# Antibody substitutions against a bacterial SpoVG family protein

Target, a SpoVG family protein: MDWKVEIKKFYPFMLKMKNAILLGYADVVIDNLIEVRGIKLLKKDNGGVFILPPSVQTKEGTFSEVVKFVNLKLREKVRKTLSEYYKENYGNL

Starting antibody Fv: VH: QVQLVQSGAEVKKPGSSVKVSCKASGYTFSTYAISWVRQAPGQGLEWIGGIVLILNKLNYNAKFQGRVTITVDKSTTTAYMELSSLRSEDTAVYFCARSLTKLIPHLLDVWGQGTTVTVSS VL: DIQMTQSPSSLSASVGDRVTITCKASQSVYGFLAWYQQKPGKAPKFLIYAASYLYSGVPDRFSGSGSGTDFTLTISSLQPEDFATYFCQQLLSTPGTFGQGTKLEIK

In silico complex, binder last:
């Protein structure tokens, strides 16, 4: 399965969070079928880059994902697409 | 310590221009964004525009419709904001501020003392 | 432009009170919301970034919460120095719009 992941918008932030650096948020379109807004791109303190899906804060103060990437190959394609985009556009920063 | 020091108060007539300076010290000027924010008497805060210095990218609030020009002089670590075609509603305190981050021009952690600009006939 | 609406516009409280100020965005700003404190004649002071992270040196009686469109600033036990005007600001896109402010006065 060769997914087409298109970055519709990227919001670069480069902001220190608790245990990671938030590199930015992205809105992506998958296979021209689904737009997923607000995917976080983060860098661990050890340098690893990962994504978190969009979430909302619950009444209890915790965060709940509103999208889940159940297909691990799709999740990796999204992560890789965003990581490569960030590196190409902001990697020297 | 990080510090932004602005030029002094200005009194201007309608139709003229004002240029406010903002001297930065205590950090690496060329890597952080600088923005301008104004506050009319008794009113809230309004973001005017900023420059993401690491990208050399200007961002303006469309409300000012080409009346504002933001420049920097890296050799003197000074930012400037020029507002032209002044109107009485431009009477405000104008602040410069540095962004906490390299890429977000409007997340403002260190502020200058403000420059009062009064536009009256 | 993303509009930011604060409530209340003003409020009176006593030292030791717990207060909550709210901020609503006209569209989702995800978690990109800052809070500032401003005293008369002074530049704003940065308090909170990314909705809930305290800036260095800000007392822990200040807290922020929220995501999407609805955000709150809470002061758990008011001190005399906390009487000021508070502004939220969306950080997602330019222009980085501020709320209209909430004036916190001594009762």
């Amino acid at each position: 399965m060769d997914w087409k992941v298109e970055i519709k918008k990227f919001y670069p932030f480069m902001l220190k969070m608790k245990n990671a650096i938030l590199l930015g948020y992205a809105d992506v379109v998958i296979d021209n079928l689904i737009e997923v807004r607000g995917i976080k791109l983060l860098k661990k303190d050890n340098g690893g880059v990962f994504i978190l899906p969009p979430s909302v804060q619950t009444k209890e103060g915790t965060f709940s994902e509103v999208v889940k990437f159940v297909n691990l190959k799709l999740r990796e394609k999204v992560r890789k697409t965003l990581s490569e985009y960030y590196k190409e556009n902001y990697g020297n920063l | 310590q990080v510090q932004l020091v602005q030029s002094g108060a200005e009194v201007k007539k309608p139709g003229s221009s004002v240029k406010v300076s903002c001297k930065a010290s205590g950090y690496t000027f060329s890597t952080y964004a600088i923005s301008w924010v104004r506050q009319a008497p008794g009113q809230g805060l309004e973001w005017i525009g900023g420059i993401v210095l690491i990208l050399n990218k200007l961002n303006y609030n469309a409300k000012f419709q080409g009346r504002v020009t933001i420049t920097v002089d890296k050799s003197t670590t000074t930012a400037y904001m020029e507002l032209s075609s002044l109107r009485s509603e431009d009477t405000a305190v104008y602040f410069c501020a540095r962004s906490l981050t390299k890429l977000i021009p409007h997340l403002l952690d260190v502020w200058g003392q403000g420059t009062t600009v009064t536009v009256s006939s | 432009d993303i509009q930011m609406t604060q409530s209340p516009s003003s409020l009176s409280a006593s030292v030791g009170d717990r207060v909550t100020i709210t901020c609503k965005a006209s569209q989702s700003v995800y978690g990109f919301l800052a809070w500032y404190q401003q005293k008369p004649g002074k530049a704003p002071k940065f308090l909170i970034y990314a909705a809930s992270y305290l800036y260095s040196g800000v007392p822990d009686r200040f807290s922020g919460s929220g995501s999407g469109t609805d955000f709150t600033l809470t002061i758990s036990s008011l001190q005399p120095e906390d009487f000021a005007t508070y502004f939220c600001q969306q950080l997602l896109s330019t222009p980085g719009t501020f709320g209209q402010g909430t004036k916190l006065e001594i009762k």

The site centers on target Tyr11 through Met17, a largely hydrophobic stretch of strand and loop that includes Phe13. The heavy chain (HC) meets it through CDR-H3 and also reaches the target's terminal Leu93. The light chain (LC) shares the stretch and extends over target strand residues Tyr25, Asp27, Arg37, Gly38 and Gln57. Numbering is sequential along each chain.

Every structure and binding outcome here is computed, and none has been measured. Each round makes one substitution in the baseline, the best design so far.

## 1. HC isoleucine 54 to serine

Is serine at this CDR-H2 position tolerated without loss of predicted affinity?

Yes, predicted affinity is about the same, and the baseline stays. HC Ile54 rests against target Leu93, which the shorter serine only grazes. Neighboring HC Leu55 picks up target Tyr90, perhaps offsetting the loss.

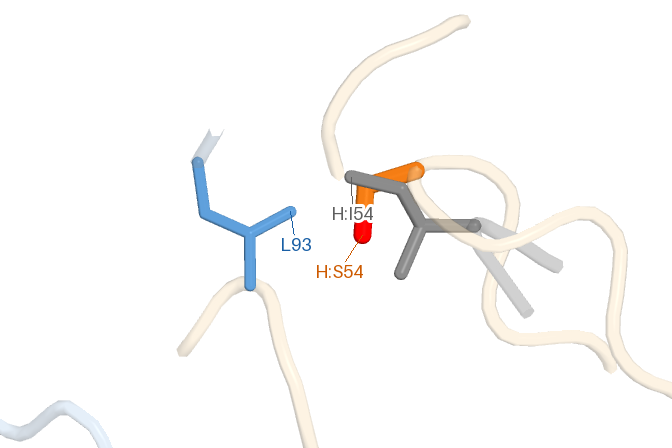
HC isoleucine 54 to serine beside target Leu93, with the old side chain gray, the new one orange and the target blue. These views use one predicted model apiece and draw its polar contacts as dashes; the text follows the consensus of the predictions, so the two can differ.

## 2. HC isoleucine 54 to methionine

Is methionine here expected to enhance or reduce affinity?

It is expected to do neither, so isoleucine remains. Methionine gives up target Leu93 and finds no lasting partner, which suggests that this hydrophobic contact contributes little.

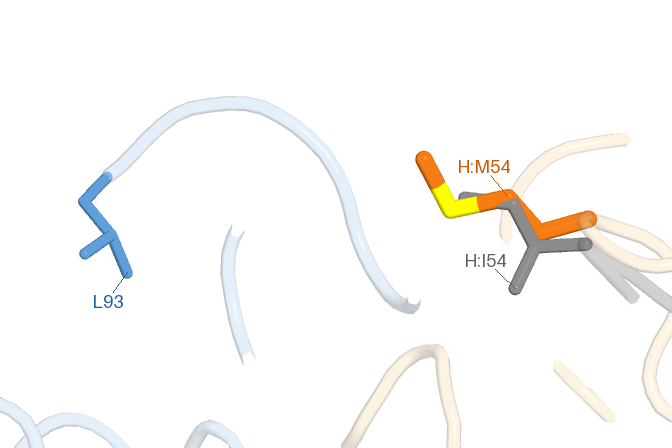
HC isoleucine 54 to methionine, with target Leu93.

## 3. LC tyrosine 49 to arginine

Is the variant with arginine at this framework position predicted to bind more strongly?

No, it is predicted to bind far more weakly and is dropped. LC Tyr49 lies against target Leu15, whereas the arginine variant cannot be placed reliably on the target. A charged group is probably a poor replacement for an aromatic face beside leucine.

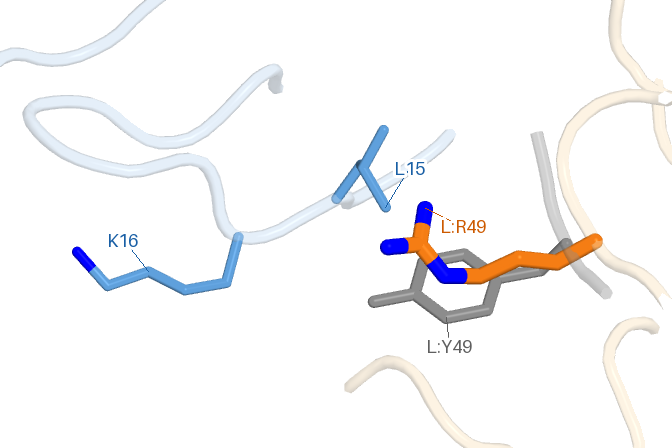
LC tyrosine 49 to arginine, with target Leu15 and Lys16.

## 4. LC tyrosine 53 to tryptophan

Can CDR-L2 take tryptophan without losing predicted affinity?

Yes, modelled affinity is essentially unchanged, and tyrosine stays. The larger ring keeps the contact with target Met17 and also reaches Lys18, but the added surface brings no evident benefit.

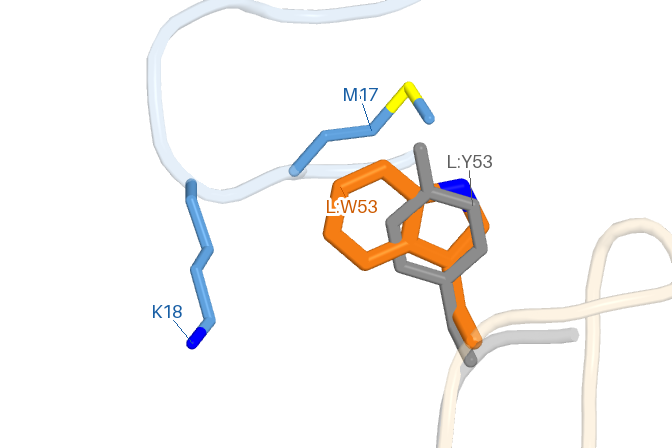
LC tyrosine 53 to tryptophan, with target Met17 and Lys18.

## 5. HC leucine 103 to glutamine

Is glutamine at this CDR-H3 position expected to raise or lower affinity?

It is expected to lower it, so leucine is kept. HC Leu103 touches target Met14 and Leu93, both hydrophobic. The variant has no dependable modelled arrangement, so its contacts are unknown, but a polar amide plausibly suits these neighbors less well.

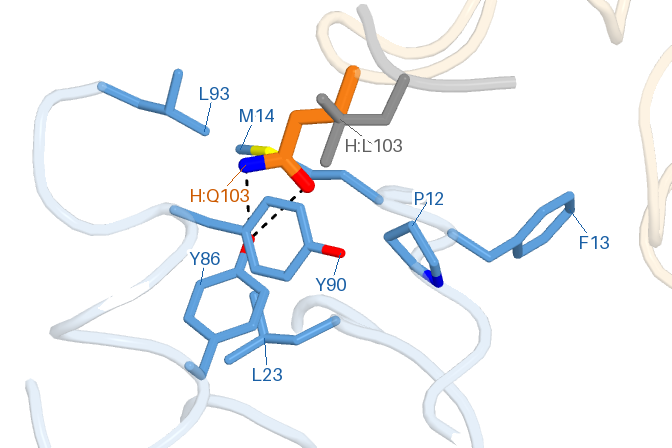
HC leucine 103 to glutamine, with target residues including Phe13, Met14 and Leu93.

## 6. LC tyrosine 53 to histidine

Is the histidine variant predicted to bind the target more tightly?

No, predicted binding is comparable, and the baseline holds. The smaller ring still meets target Met17. Elsewhere, LC Ala50 gains target Phe13 while HC Thr101 loses target Leu15, shifts that may cancel.

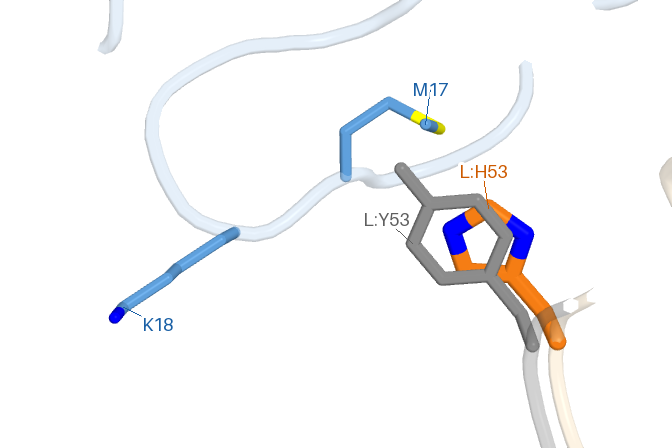
LC tyrosine 53 to histidine, with target Met17 and Lys18.

## 7. LC leucine 92 to tyrosine

Is tyrosine tolerated at this CDR-L3 position without loss of predicted affinity?

No, predicted affinity falls sharply, and leucine stays. LC Leu92 sits against target Tyr11, but no trustworthy complex emerges with tyrosine. The longer, rigid side chain may not fit the space, so an aromatic partner is no guarantee that another ring will help.

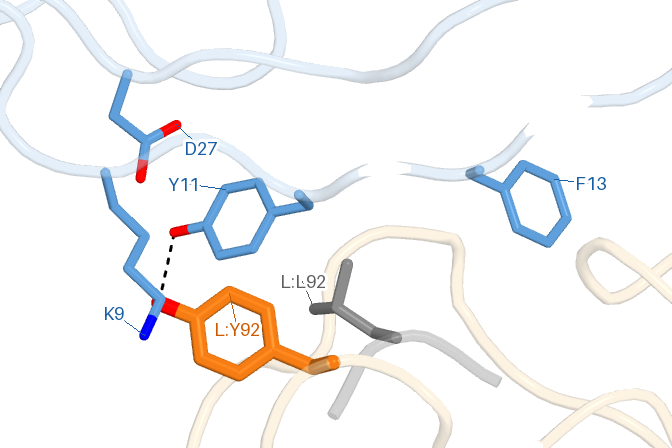
LC leucine 92 to tyrosine, with target Lys9, Tyr11, Phe13 and Asp27.

## 8. LC phenylalanine 32 to methionine

Is this CDR-L1 substitution expected to be affinity-enhancing or affinity-reducing?

It is expected to be strongly enhancing, and LC Met32 enters the baseline. Like phenylalanine, methionine contacts target Phe13 and Tyr25, and LC Leu92 now reaches Phe13 too. A flexible hydrophobic chain may settle between the target's rings better than a rigid one, although the modest change in contacts does not fully explain so large a gain.

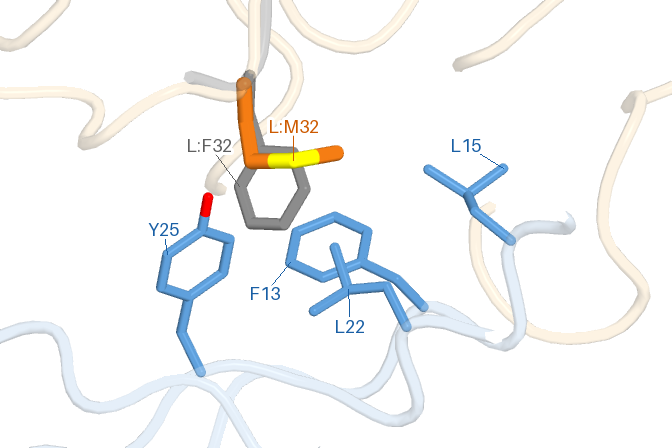
LC phenylalanine 32 to methionine, with target Phe13, Leu15, Leu22 and Tyr25.

## 9. LC tyrosine 30 to arginine

Is arginine at this CDR-L1 position predicted to strengthen binding?

No, computed binding is much weaker, and tyrosine is retained. LC Tyr30 lies across target Tyr11, Tyr25, Arg37 and Gly38 and hydrogen-bonds to Asp27. Arginine forms a salt bridge with Asp27, but loses the target tyrosines and brings its positive charge close to Arg37. Among other shifts, the backbone hydrogen bond from LC Gly66 to target Gln57 disappears. Lost packing and charge repulsion probably outweigh the salt bridge.

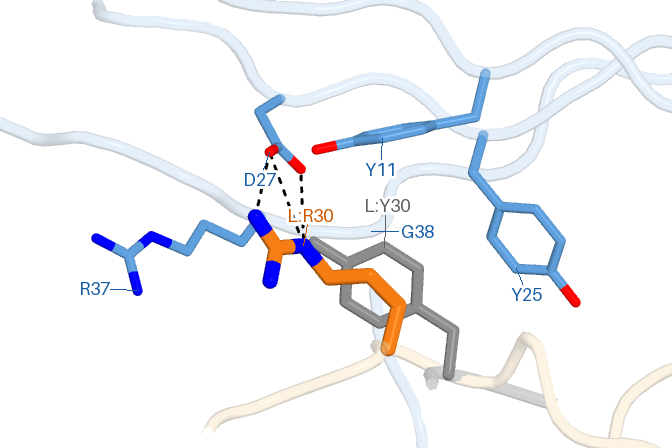
LC tyrosine 30 to arginine, with target Tyr11, Tyr25, Asp27, Arg37 and Gly38.

## 10. HC isoleucine 104 to serine

Does CDR-H3 tolerate serine here without loss of predicted affinity?

Yes, predicted affinity even improves, and HC Ser104 is carried forward. Isoleucine touches target Pro12 and Phe13, while serine keeps only Phe13. HC Leu103 and Leu107 now also meet Phe13, suggesting that a small residue lets the loop close around that ring. This apparently outweighs losing the LC Tyr49 hydrogen bond to the target Lys16 backbone and the LC Ala50 contact with target Met17.

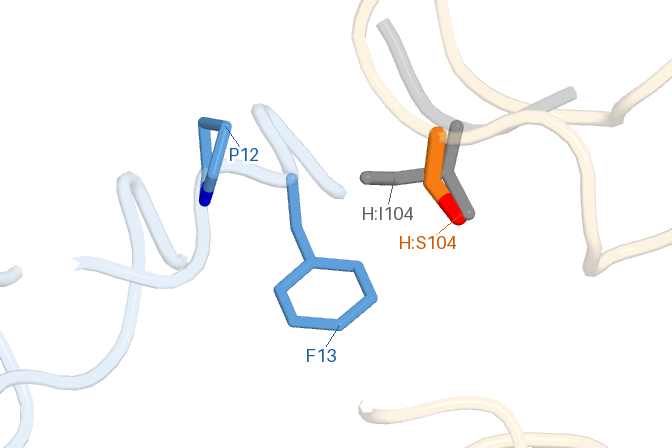
HC isoleucine 104 to serine, with target Pro12 and Phe13.

## 11. HC isoleucine 54 to valine

Is valine expected to increase or decrease affinity?

Neither is expected, and the baseline is unchanged. Valine is a carbon shorter but preserves the contact with target Leu93. As with serine and methionine, the side chain here seems to matter little.

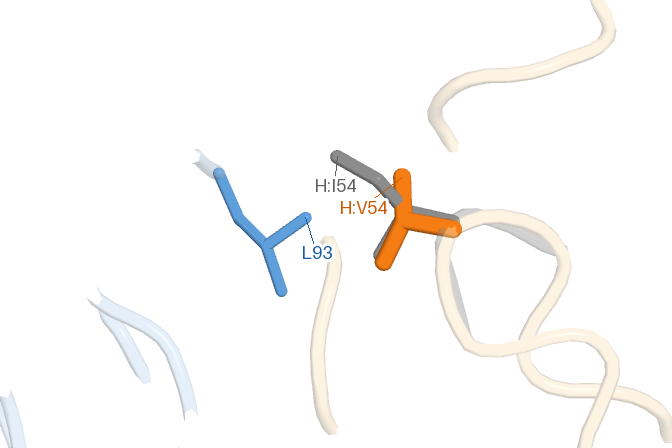
HC isoleucine 54 to valine, with target Leu93.

## 12. LC methionine 32 to lysine

Is the lysine variant predicted to bind more strongly?

No, it is predicted to bind far more weakly, so methionine stays. Lysine still touches target Phe13 and Tyr25, but HC Leu107 and LC Leu92 lose Phe13 as HC Thr101 and LC Leu91 gain it. The likely cost is placing a charge in a hydrophobic cluster. Taken with phenylalanine, this suggests that the position needs both flexibility and nonpolar character.

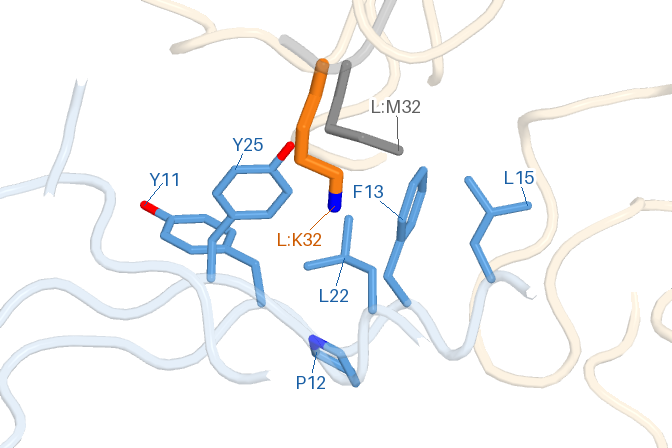
LC methionine 32 to lysine, with target residues including Phe13, Leu22 and Tyr25.

## 13. HC threonine 101 to alanine

Is alanine tolerated at this CDR-H3 position without a drop in predicted affinity?

Yes, modelled affinity actually rises, and HC Ala101 joins the baseline. Threonine hydrogen-bonds to the backbone of target Phe13 and touches Met14 and Leu15. Alanine gives up that bond and nestles against Phe13 and Leu15. New backbone-to-backbone hydrogen bonds link HC Lys102 to target Phe13 and Met14, and HC Leu103 to Phe13. The smaller side chain seems to let the main chains pair directly.

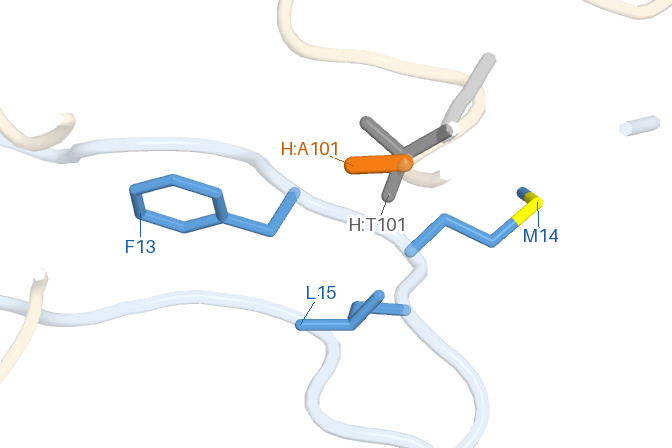
HC threonine 101 to alanine, with target Phe13, Met14 and Leu15.

## 14. HC leucine 103 to aspartate

Is aspartate expected to enhance or reduce affinity?

It is expected to reduce it greatly, and leucine remains. In this baseline, HC Leu103 contacts target Pro12, Phe13 and Met14, plus helix residues Tyr86 and Tyr90. Aspartate hydrogen-bonds to Tyr86 and the Met14 backbone and touches Leu93, but loses the packing against the tyrosines. The backbone pairing of HC residues 102 and 103 also goes, as does the HC Ala101 contact with target Leu15. Together with glutamine, this points to a pocket that prefers a hydrophobic occupant.

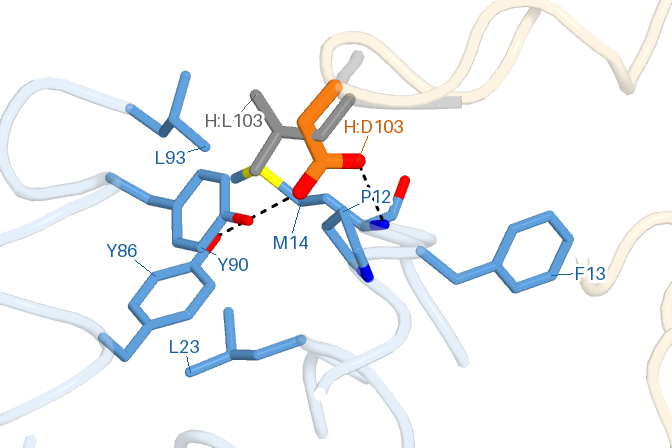
HC leucine 103 to aspartate, with target residues including Met14, Tyr86 and Tyr90.

## 15. HC serine 104 to methionine

Is the methionine variant predicted to hold the target more tightly?

No, predicted binding is weaker, and serine is kept. Either residue touches target Phe13, but with methionine HC Leu107 loses its contact with that ring. That contact is also absent with isoleucine at 104, so bulk here probably hinders a neighbor's packing.

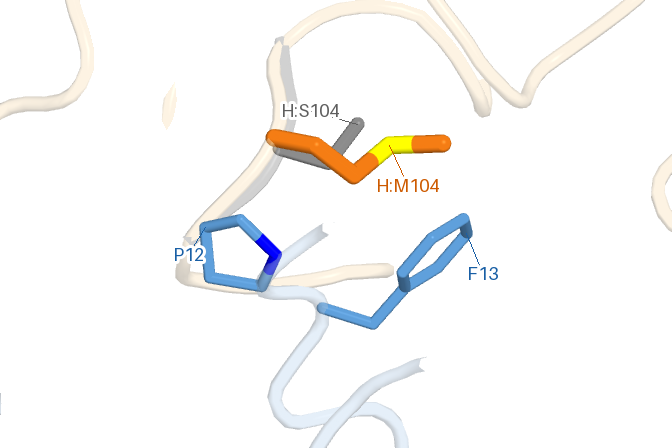
HC serine 104 to methionine, with target Pro12 and Phe13.

## 16. HC alanine 101 to tryptophan

Can this position accept tryptophan without losing predicted affinity?

No, the predicted loss is large, and alanine stays. Tryptophan still contacts target Phe13 and Leu15, but HC Lys102 loses its backbone bonds to Phe13 and Met14, and HC Leu100 leaves Leu15. Like threonine, the larger side chain appears to obstruct close pairing of the main chains.

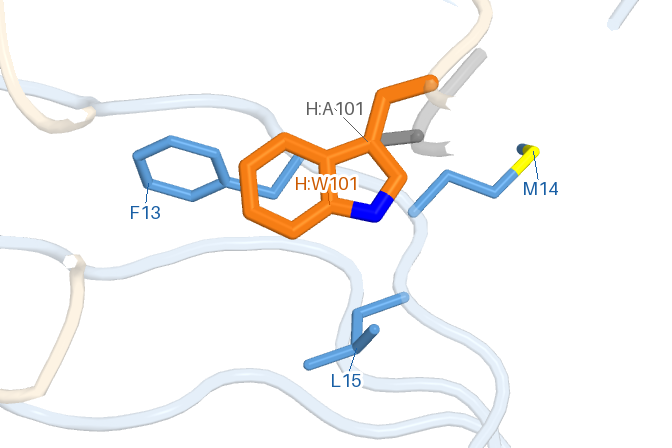
HC alanine 101 to tryptophan, with target Phe13, Met14 and Leu15.

## 17. LC tyrosine 53 to leucine

Is leucine expected to raise or lower affinity?

It is expected to do neither, so tyrosine remains. Leucine meets target Met17 just as tyrosine, tryptophan and histidine do, suggesting that this contact needs no aromatic ring.

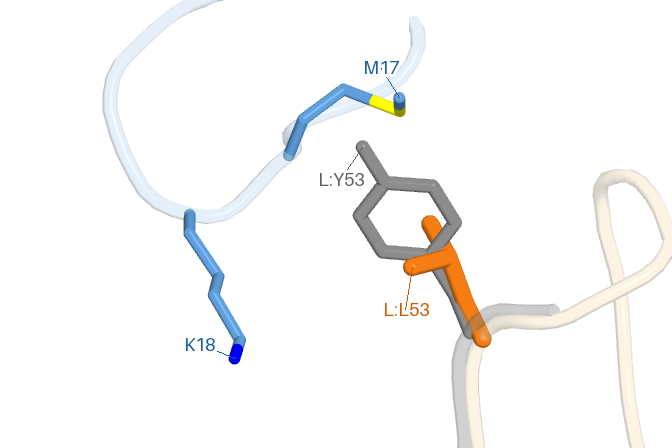
LC tyrosine 53 to leucine, with target Met17 and Lys18.

## 18. HC leucine 100 to valine

Is valine at this CDR-H3 position predicted to give stronger binding?

No, computed binding is comparable, and the baseline stands. HC Leu100 leans on target Leu15, which the shorter valine hardly reaches. This particular contact appears dispensable.

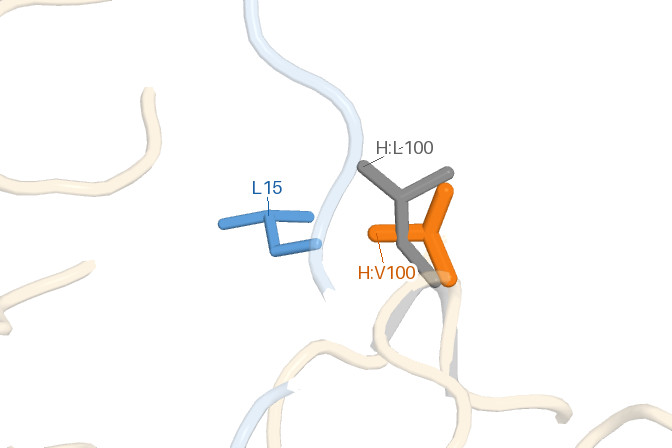
HC leucine 100 to valine, with target Leu15.

## The resulting design

The best design overall carries LC phenylalanine 32 to methionine, HC isoleucine 104 to serine and HC threonine 101 to alanine. It is predicted to bind far better than the starting antibody, and its interface is modelled with confidence.

Final sequence: VH: QVQLVQSGAEVKKPGSSVKVSCKASGYTFSTYAISWVRQAPGQGLEWIGGIVLILNKLNYNAKFQGRVTITVDKSTTTAYMELSSLRSEDTAVYFCARSLAKLSPHLLDVWGQGTTVTVSS VL: DIQMTQSPSSLSASVGDRVTITCKASQSVYGMLAWYQQKPGKAPKFLIYAASYLYSGVPDRFSGSGSGTDFTLTISSLQPEDFATYFCQQLLSTPGTFGQGTKLEIK

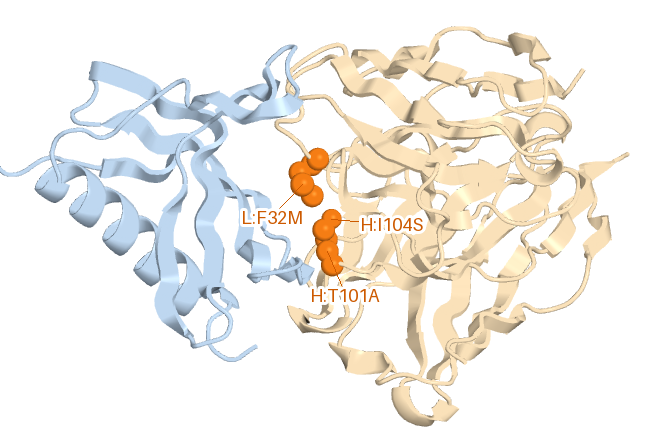
The whole final complex, with the target pale blue, the antibody pale orange and the side chains that differ from the start as orange spheres.

## What this target wants from a binder

The predictions favor a close, uncharged fit around target Phe13. In CDR-H3, that means hydrophobic HC Leu103 against target Pro12, Phe13, Met14, Tyr86 and Tyr90, with small residues nearby. Alanine at HC 101 appears to permit backbone pairing with the target, and serine at HC 104 seems to leave HC Leu107 room to reach Phe13.

On the light chain, they favor flexible, nonpolar Met32 against target Phe13, Leu22 and Tyr25. LC Tyr30 supplies aromatic packing and a hydrogen bond to target Asp27. LC Tyr49 beside target Leu15 and LC Leu92 beside target Tyr11 are also worth keeping, though these positions and LC 30 are each tested with only one alternative. HC 54, HC 100 and LC 53 are indifferent to the substitutions tried.

The predictions disfavor bulk at HC 101 and 104, tyrosine at LC 92, polar or acidic residues at HC 103, and positive charge at LC 30, 32 and 49. At this site, a new salt bridge or side-chain hydrogen bond is not expected to repay the loss of well-fitted hydrophobic packing or backbone pairing.